# Side-chain replacements in an antibody Fv against a cupin

The target was a cupin, possibly one domain of a larger protein: MKVNVDDISGTLVKDNETYVVFDNTTLNKLILSKTILYPEKSTTGHKHPGQEEIYHFVHGHGTIEVDALTQEVSPGSIVLINDGAFHRVHNVSSYENLVFVCIFDGKRDH

The starting antibody Fv: VH: DVQLQESGPSLVKPSQTLSLTCSVTGDSITNRRWSWIRKFPGNRLEYMGFVNDNGKANYNPSLKSRISITRDTSKNQYYLDLNSVTTEDTATYYCANLHGRYWGQGTLVTVSA VL: DIVLTQSPATLSVTPGNSVSLSCRASQSILMVLHWYQQKSHESPRLLIKYASVRVSGIPSRFSGSGSGTDFTLSINSVETEDFGMYFCQQIIISPLTFGGGTKLEIK

Computed backbone of the complex, before any changes:
């Protein structure tokens, strides 16, 4: 099955004033997720024991915190998140969304 | 349920400031992002700008020198000020949440001498 | 600014038939596009969010598809209450521009 970063054929799982999130759960062990993070918003910040994540940024500009390290991200940036590492994404733009695709093992934690 | 209501003058003279109020009920205005949108004669919609849930505003660049969007959280209201209006600013003005789920009924503002 | 071009400008249809309305973006907006209906003397009503997600309470005859630059609103078996204006809006980057609209009218 082929999908595109434009449309990952996912189900809407979050829709609030911070972001919208779509999940494609076709696979058994991996979830493909797409997040649209609104201007000047940040994700909550999480640790996911037992989960590794890959972030792939496709539109906009921002930063990602991974434990004590903060790095700039832009379209084409790929960030590898080790098992149990804290991570949080910041959209630093006042005018455009920060859009990224994630792949993670296990179930979405709320 | 969230409801929005525009209020303000229906007639404004050229070169004056158009000032509108949006009154919000059913939710705190600090919980959402709120926009102003206008509809010109001929059915053209224009996004004017929004105020973020932290009180910062973002404006359509075409209006940036003339527009101000502010809020008063104690009154649960947000406002549009559009300076130096011309007859080309004649439109129906809507307040809405940024995602477009909730809209006011719209208020026609005519700019004429 | 991202330009959204809606076509056709006017679409005449006999109730019971199906129609498709087009919205094209001047650059990729991924799937970050909303569709609205506006009937005479009413405020816009959000039908579809993020290209394909039907808003709660919107009839199932409305559906959205597309991504990138080309988007479609489909209305299966048009009903008399569906006549009016339809607008697309991109939400990916400010200013959050609207398309010029398609008027759906009785044939």
């Amino acid at each position: 099955m082929k999908v595109n970063v434009d449309d990952i054929s996912g189900t809407l799982v979050k829709d609030n004033e911070t972001y919208v999130v779509f999940d494609n759960t076709t696979l058994n062990k991996l979830i493909l997720s797409k997040t649209i993070l609104y201007p000047e918003k940040s994700t909550t910040g999480h640790k996911h024991p037992g989960q590794e994540e890959i972030y792939h940024f496709v539109h906009g500009h921002g930063t990602i915190e991974v434990d004590a390290l903060t790095q700039e991200v832009s379209p084409g940036s790929i960030v590898l998140i080790n098992d149990g590492a804290f991570h949080r994404v910041h959209n630093v733009s006042s005018y455009e969304n920060l859009v990224f695709v994630c792949i993670f093992d296990g179930k979405r934690d709320h | 349920d969230v409801q929005l209501q525009e209020s303000g003058p229906s007639l404004v003279k050229p070169s004056q400031t158009l000032s509108l109020t949006c009154s919000v009920t059913g939710d705190s205005i600090t919980n959402r992002r709120w926009s102003w949108i206008r509809k010109f004669p001929g059915n053209r919609l224009e996004y004017m700008g929004f105020v973020n849930d932290n009180g910062k505003a973002n404006y359509n660049p075409s209006l940036k020198s003339r527009i101000s969007i502010t809020r008063d959280t104690s009154k649960n209201q947000y406002y549009l000020d559009l300076n130096s209006v011309t007859t080309e600013d004649t439109a129906t003005y809507y307040c809405a949440n940024l995602h477009g789920r909730y809209w006011g009924q719209g208020t026609l503002v005519t700019v004429s001498a | 600014d991202i330009v959204l071009t809606q076509s056709p400008a006017t679409l005449s249809v006999t109730p019971g038939n199906s129609v498709s309305l087009s919205c094209r973006a001047s650059q990729s907006i991924l799937m970050v596009l909303h569709w609205y209906q506006q009937k005479s003397h009413e405020s816009p009503r959000l039908l579809i969010k993020y290209a394909s997600v039907r808003v709660s309470g919107i009839p199932s005859r409305f559906s959205g598809s597309g991504s990138g630059t080309d988007f479609t609103l489909s209305i299966n078996s048009v009903e008399t209450e569906d006549f009016g204006m339809y607008f697309c809006q991109q939400i990916i980057i400010s200013p959050l521009t609207f398309g010029g609209g398609t008027k759906l009218e009785i044939k």

Residues are numbered sequentially along each chain, not by an antibody scheme. Binder residues carry the prefix VH or VL, and all others belong to the target. Every structure and every effect on binding described here was computed, not measured.

The site combined strands and loops. The strands presented L12, V20, F22, I36, V99, K34 and H59, mainly to VL. VH faced E17, Y38, E40 and K41 in the loops, while CDR-L3 ran alongside the target loop from S94 to N97. Each candidate was made from the running best and compared with it.

## CDR-H3 and CDR-L2 at the aromatic surface

The first candidate, VH H99F, replaced a CDR-H3 histidine that rested against target Y38. It was predicted to be neutral. Phenylalanine kept that contact and also touched E17, suggesting that one ring served about as well as the other.

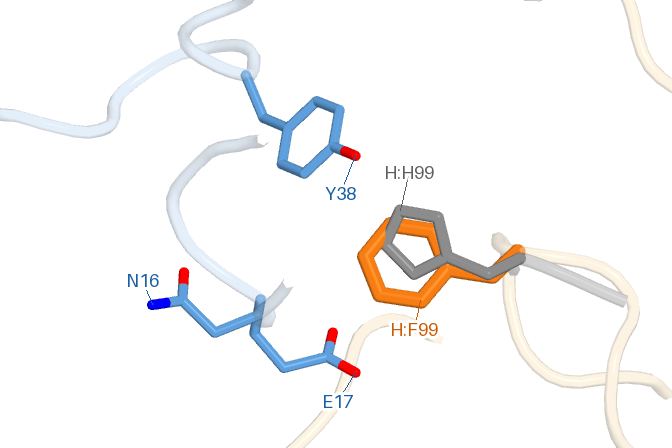
VH H99F near target N16, E17 and Y38, with the old side chain in gray, the new one in orange and target residues in blue. Throughout, dashed lines are the polar contacts of just the one model drawn; some don't hold up in repeat predictions, and the text doesn't count them.

VL V53P altered a CDR-L2 valine that lay against target F22. Predicted affinity fell sharply. The proline could not be placed reliably, so its contacts are unknown. Proline restricts the backbone and lacks an amide hydrogen, which may have distorted this short loop.

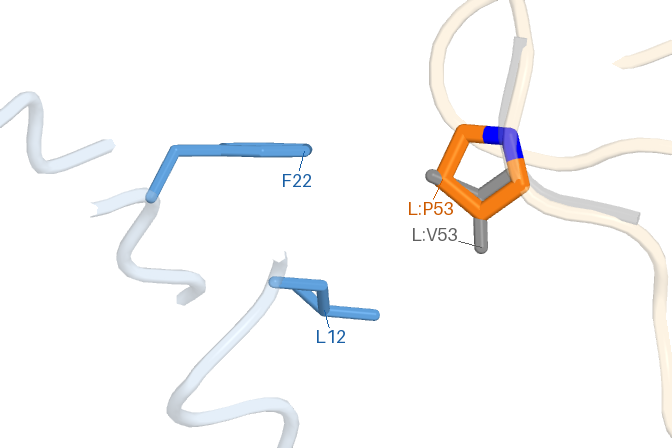
VL V53P with target L12 and F22.

## CDR-L3 along the target loop

VL S94 packed against target Y95, and their backbones shared a hydrogen bond. With VL S94I, the Fv was predicted to bind more weakly. The modelled arrangement was too uncertain to interpret, though a branched side chain might crowd such closely paired backbones.

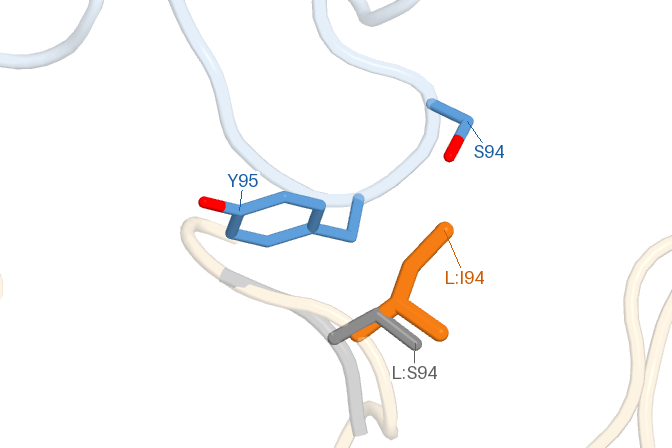
VL S94I with target S94 and Y95.

Next door, VL I93R replaced an isoleucine touching target Y95 and E96. Computed binding stayed about level. Arginine packed on E96 without forming a salt bridge and left Y95, while VL S94 gained a hydrogen bond to the Y95 backbone. These small changes may have offset each other.

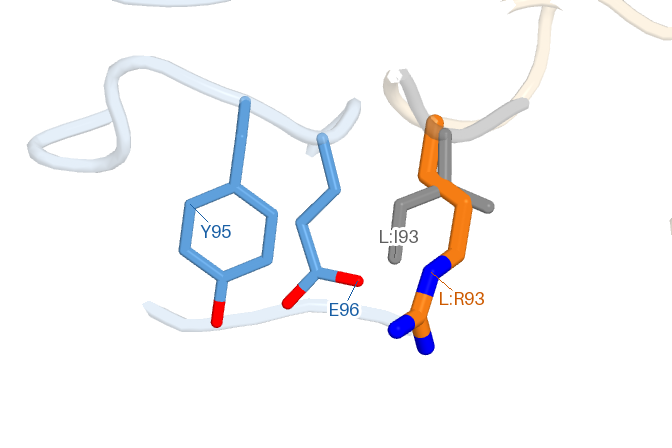
VL I93R with target Y95 and E96.

VL S94Q put a longer polar side chain in place of the serine paired with target Y95. The predicted effect was negative. Both the backbone hydrogen bond and the packing survived, so the contacts do not explain the loss. Size is a possible cause, since isoleucine is also larger than serine.

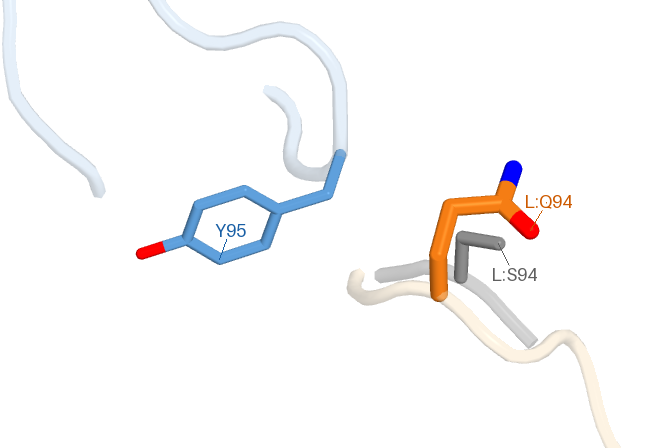
VL S94Q with target Y95.

## CDR-L1 beside target K34

VL M31N shortened a methionine that lay across target F22, K34 and I36. Predicted affinity rose, and this candidate became the running best. Asparagine gave up that packing, but hydrogen-bonded to K34 and formed a backbone-to-backbone hydrogen bond with D6. Across the interface, VH H99 gained a hydrogen bond to the backbone of target N16. A compact polar residue probably suited this charged edge of the hydrophobic patch better.

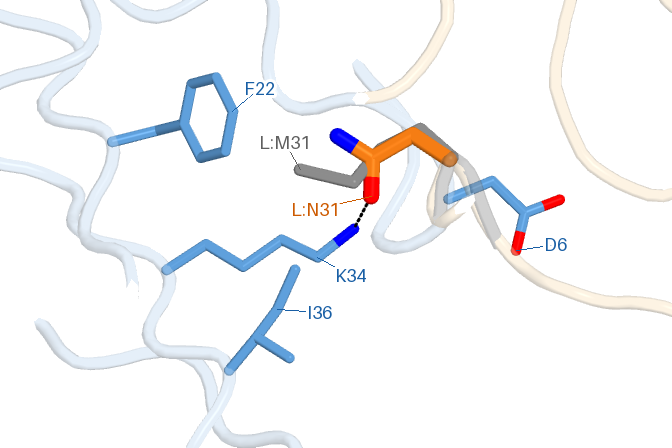
VL M31N with target D6, F22, K34 and I36.

## VH and the acidic stretch from D15 to E17

In the new running best, VH H99 hydrogen-bonded to target E17 and the N16 backbone, and still leaned on Y38. The replacement VH H99K was predicted to be beneficial and was carried forward. Lysine lost the E17 and Y38 contacts, kept the bond to N16 and formed a salt bridge with D15. Its reach and positive charge likely supplied what histidine and phenylalanine could not.

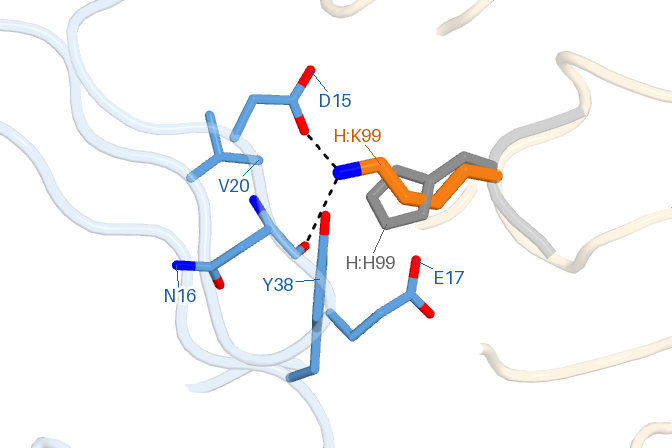
VH H99K with target D15, N16, E17, V20 and Y38.

VH N31L changed a CDR-H1 asparagine that only grazed target E17. Predicted affinity hardly moved. Leucine was just as peripheral, so the position probably lay too far out for its chemistry to matter.

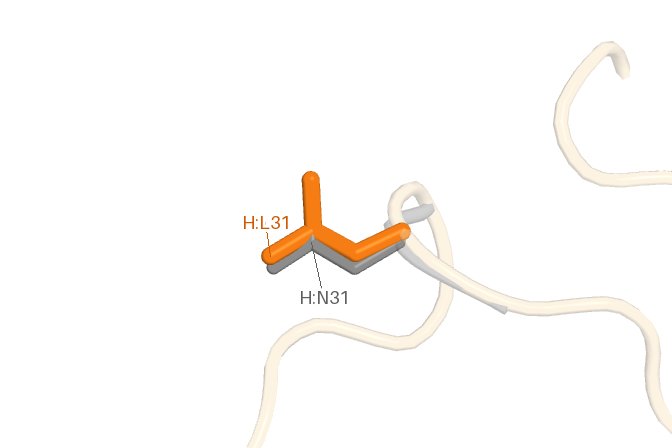
VH N31L, with no target residue close enough to be drawn.

## The VL loops over the strands

VL Y50, in CDR-L2, covered target V20, F22 and I36 and hydrogen-bonded to Y38. With VL Y50I, computed binding went down. Isoleucine still met F22 and I36 but reached neither V20 nor Y38, and new packing of VL N31 on target D6 did not compensate. Tyrosine apparently fitted because it combined a broad ring with a polar tip.

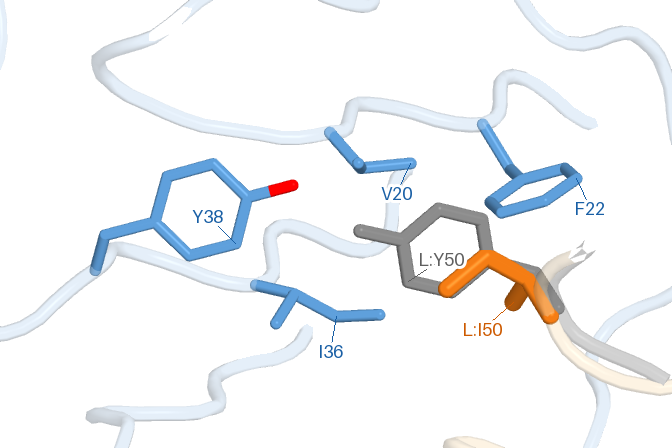
VL Y50I with target V20, F22, I36 and Y38.

VL I92R replaced a CDR-L3 isoleucine that packed on target H59 and paired its backbone with that of N97. It was predicted to be strongly deleterious. Arginine kept both interactions and even added hydrogen bonds to H59 and N97, so the contacts alone do not account for the result. Confining a long, charged group may have cost more than those bonds returned.

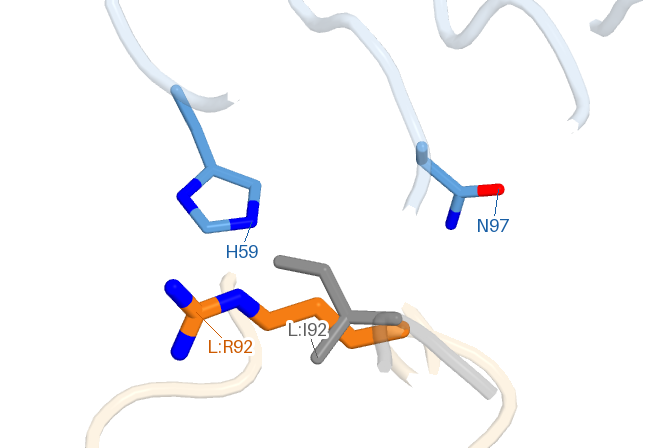
VL I92R with target H59 and N97.

## Charged side chains in CDR-H3, CDR-L1 and CDR-H1

VH K99R exchanged the lysine engaging target D15 and N16 for another basic residue. The predicted effect was negligible, and lysine stayed. Arginine formed salt bridges with D15 and E17, hydrogen-bonded to the D15 backbone and packed against D15 and N16, while VH R33 gained packing on E17. The positive charge common to both residues seemed to matter more than the richer network.

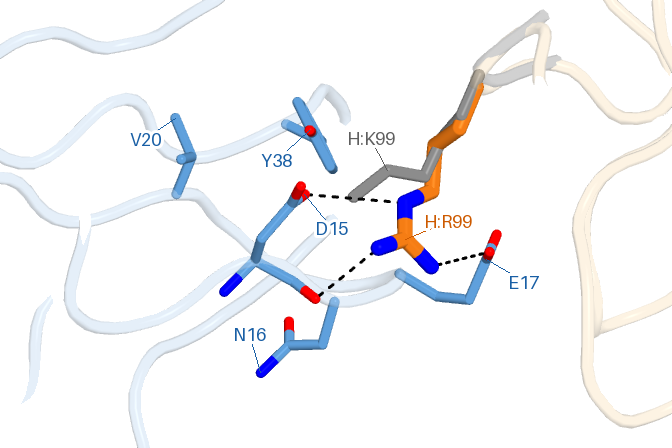
VH K99R with target D15, N16, E17, V20 and Y38.

In CDR-L1, VL L30 sat against target D6 and V99. The candidate carrying VL L30R was predicted to bind far more weakly. Arginine made a salt bridge with D6 and a hydrogen bond to the V58 backbone, but lost V99. Far away, VH K56 lost its packing and salt bridge with target E40. Leucine's nonpolar fit was probably worth more than the new ion pair, and the Fv may also have shifted.

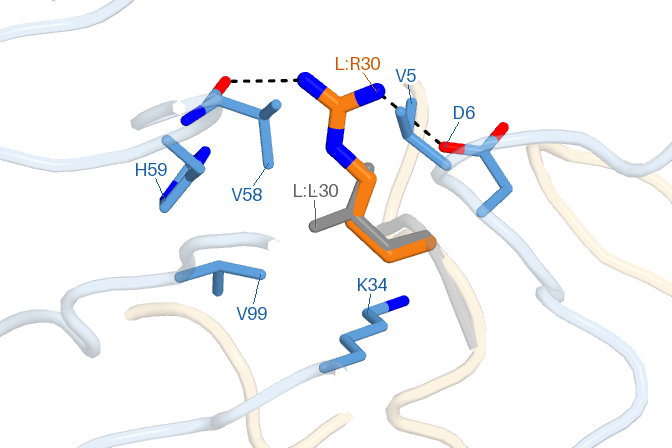
VL L30R with target V5, D6, K34, V58, H59 and V99.

VH R33S truncated a CDR-H1 arginine that formed a salt bridge with target E17, bonded to it through the backbone and packed on Y38. Predicted affinity fell. Only the backbone hydrogen bond remained, which suggests that arginine's charge, its length or both had been contributing.

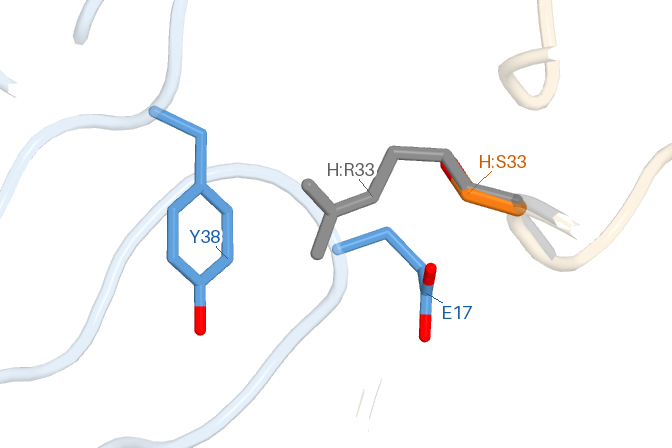
VH R33S with target E17 and Y38.

## CDR-L3 and CDR-L1 around Y95 and N97

VL S94G removed the serine side chain beside target Y95. This replacement was predicted to be neutral. Glycine lost the packing but preserved the backbone hydrogen bond. Taken with the isoleucine and glutamine results, this suggests that the position worked through its backbone and needed to stay small.

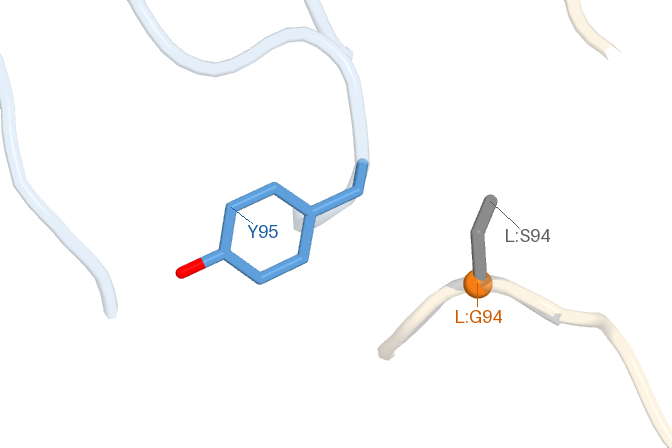
VL S94G with target Y95.

VL V32D put an acidic residue in place of a CDR-L1 valine that had only brushed target I36 and N97. Computed binding went up, making this the running best. Aspartate packed on I36 and hydrogen-bonded to N97, and VH K99 gained a hydrogen bond to target Y38. A short acceptor probably made use of a polar partner that valine could not satisfy.

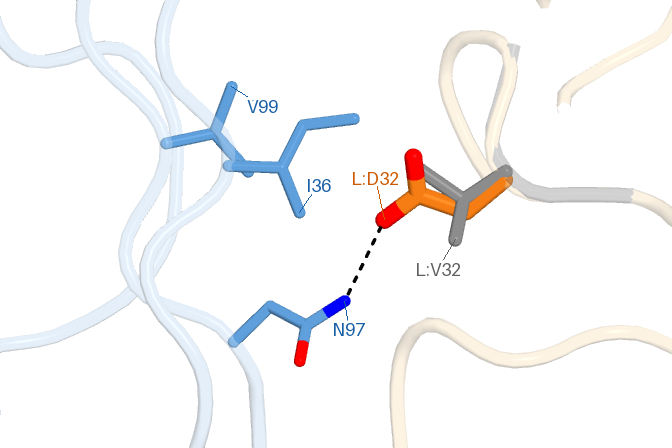
VL V32D with target I36, N97 and V99.

VL I92R was then tested on this background, where the isoleucine still engaged target H59 and N97. The predicted effect was again strongly negative. Arginine retained those interactions and hydrogen-bonded to H59, but VL D32 lost its packing on I36 and VL I93 lost its packing on H59. The larger side chain may have displaced its neighbors.

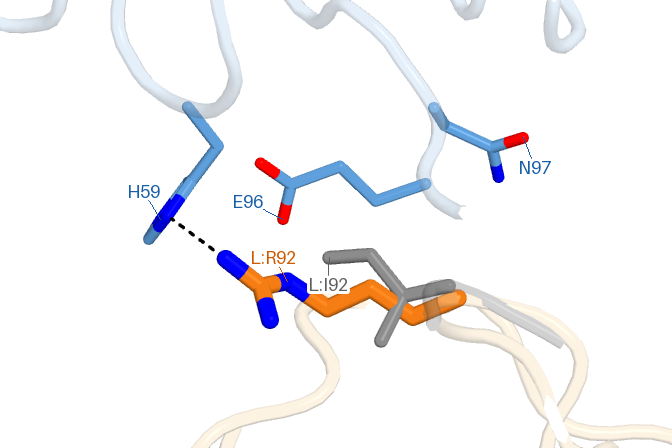
VL I92R with target H59, E96 and N97.

## The resulting Fv

The best design overall carried VL M31N, VH H99K and VL V32D: VH: DVQLQESGPSLVKPSQTLSLTCSVTGDSITNRRWSWIRKFPGNRLEYMGFVNDNGKANYNPSLKSRISITRDTSKNQYYLDLNSVTTEDTATYYCANLKGRYWGQGTLVTVSA VL: DIVLTQSPATLSVTPGNSVSLSCRASQSILNDLHWYQQKSHESPRLLIKYASVRVSGIPSRFSGSGSGTDFTLSINSVETEDFGMYFCQQIIISPLTFGGGTKLEIK

It was predicted to bind far more tightly than the starting Fv, and its interface was modelled with confidence.

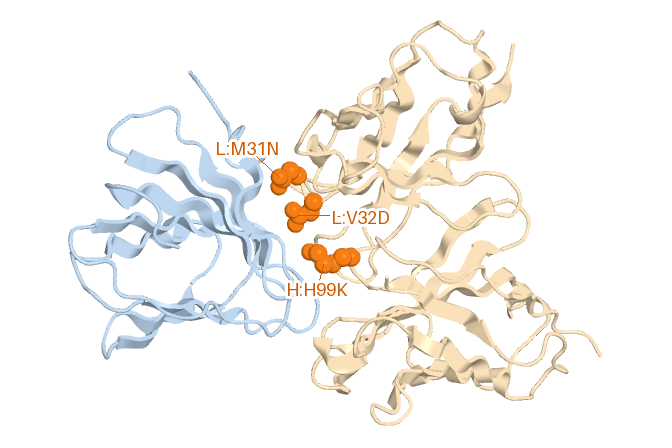
The whole final complex, with the target in pale blue, the binder in pale orange and side chains that differ from the start as orange spheres.

## What the target wants from a binder

At the acidic stretch, the predictions favored long, basic side chains: lysine or arginine at VH 99 for target D15, and arginine at VH 33 for E17. Over the strands, they favored tyrosine at VL 50, spanning V20, F22 and I36 and reaching Y38. They also favored keeping the nonpolar VL L30, V53 and I92 against target V99, F22 and H59, respectively, although only one alternative was tried at each.

Short polar residues were preferred at VL 31 and 32, with asparagine meeting target K34 and aspartate meeting N97. CDR-L3 paired its backbone with target Y95 and N97, and did best with serine or glycine at VL 94. VH 31 and VL 93 tolerated the replacements tried.

The predictions argued against proline at VL 53, larger side chains at VL 94, smaller ones such as isoleucine at VL 50 or serine at VH 33, and arginine at VL 30 or 92. At those last positions, extra hydrogen bonds or a new salt bridge came with much weaker predicted binding, so the fit of a side chain appeared to matter more than the number of contacts it made.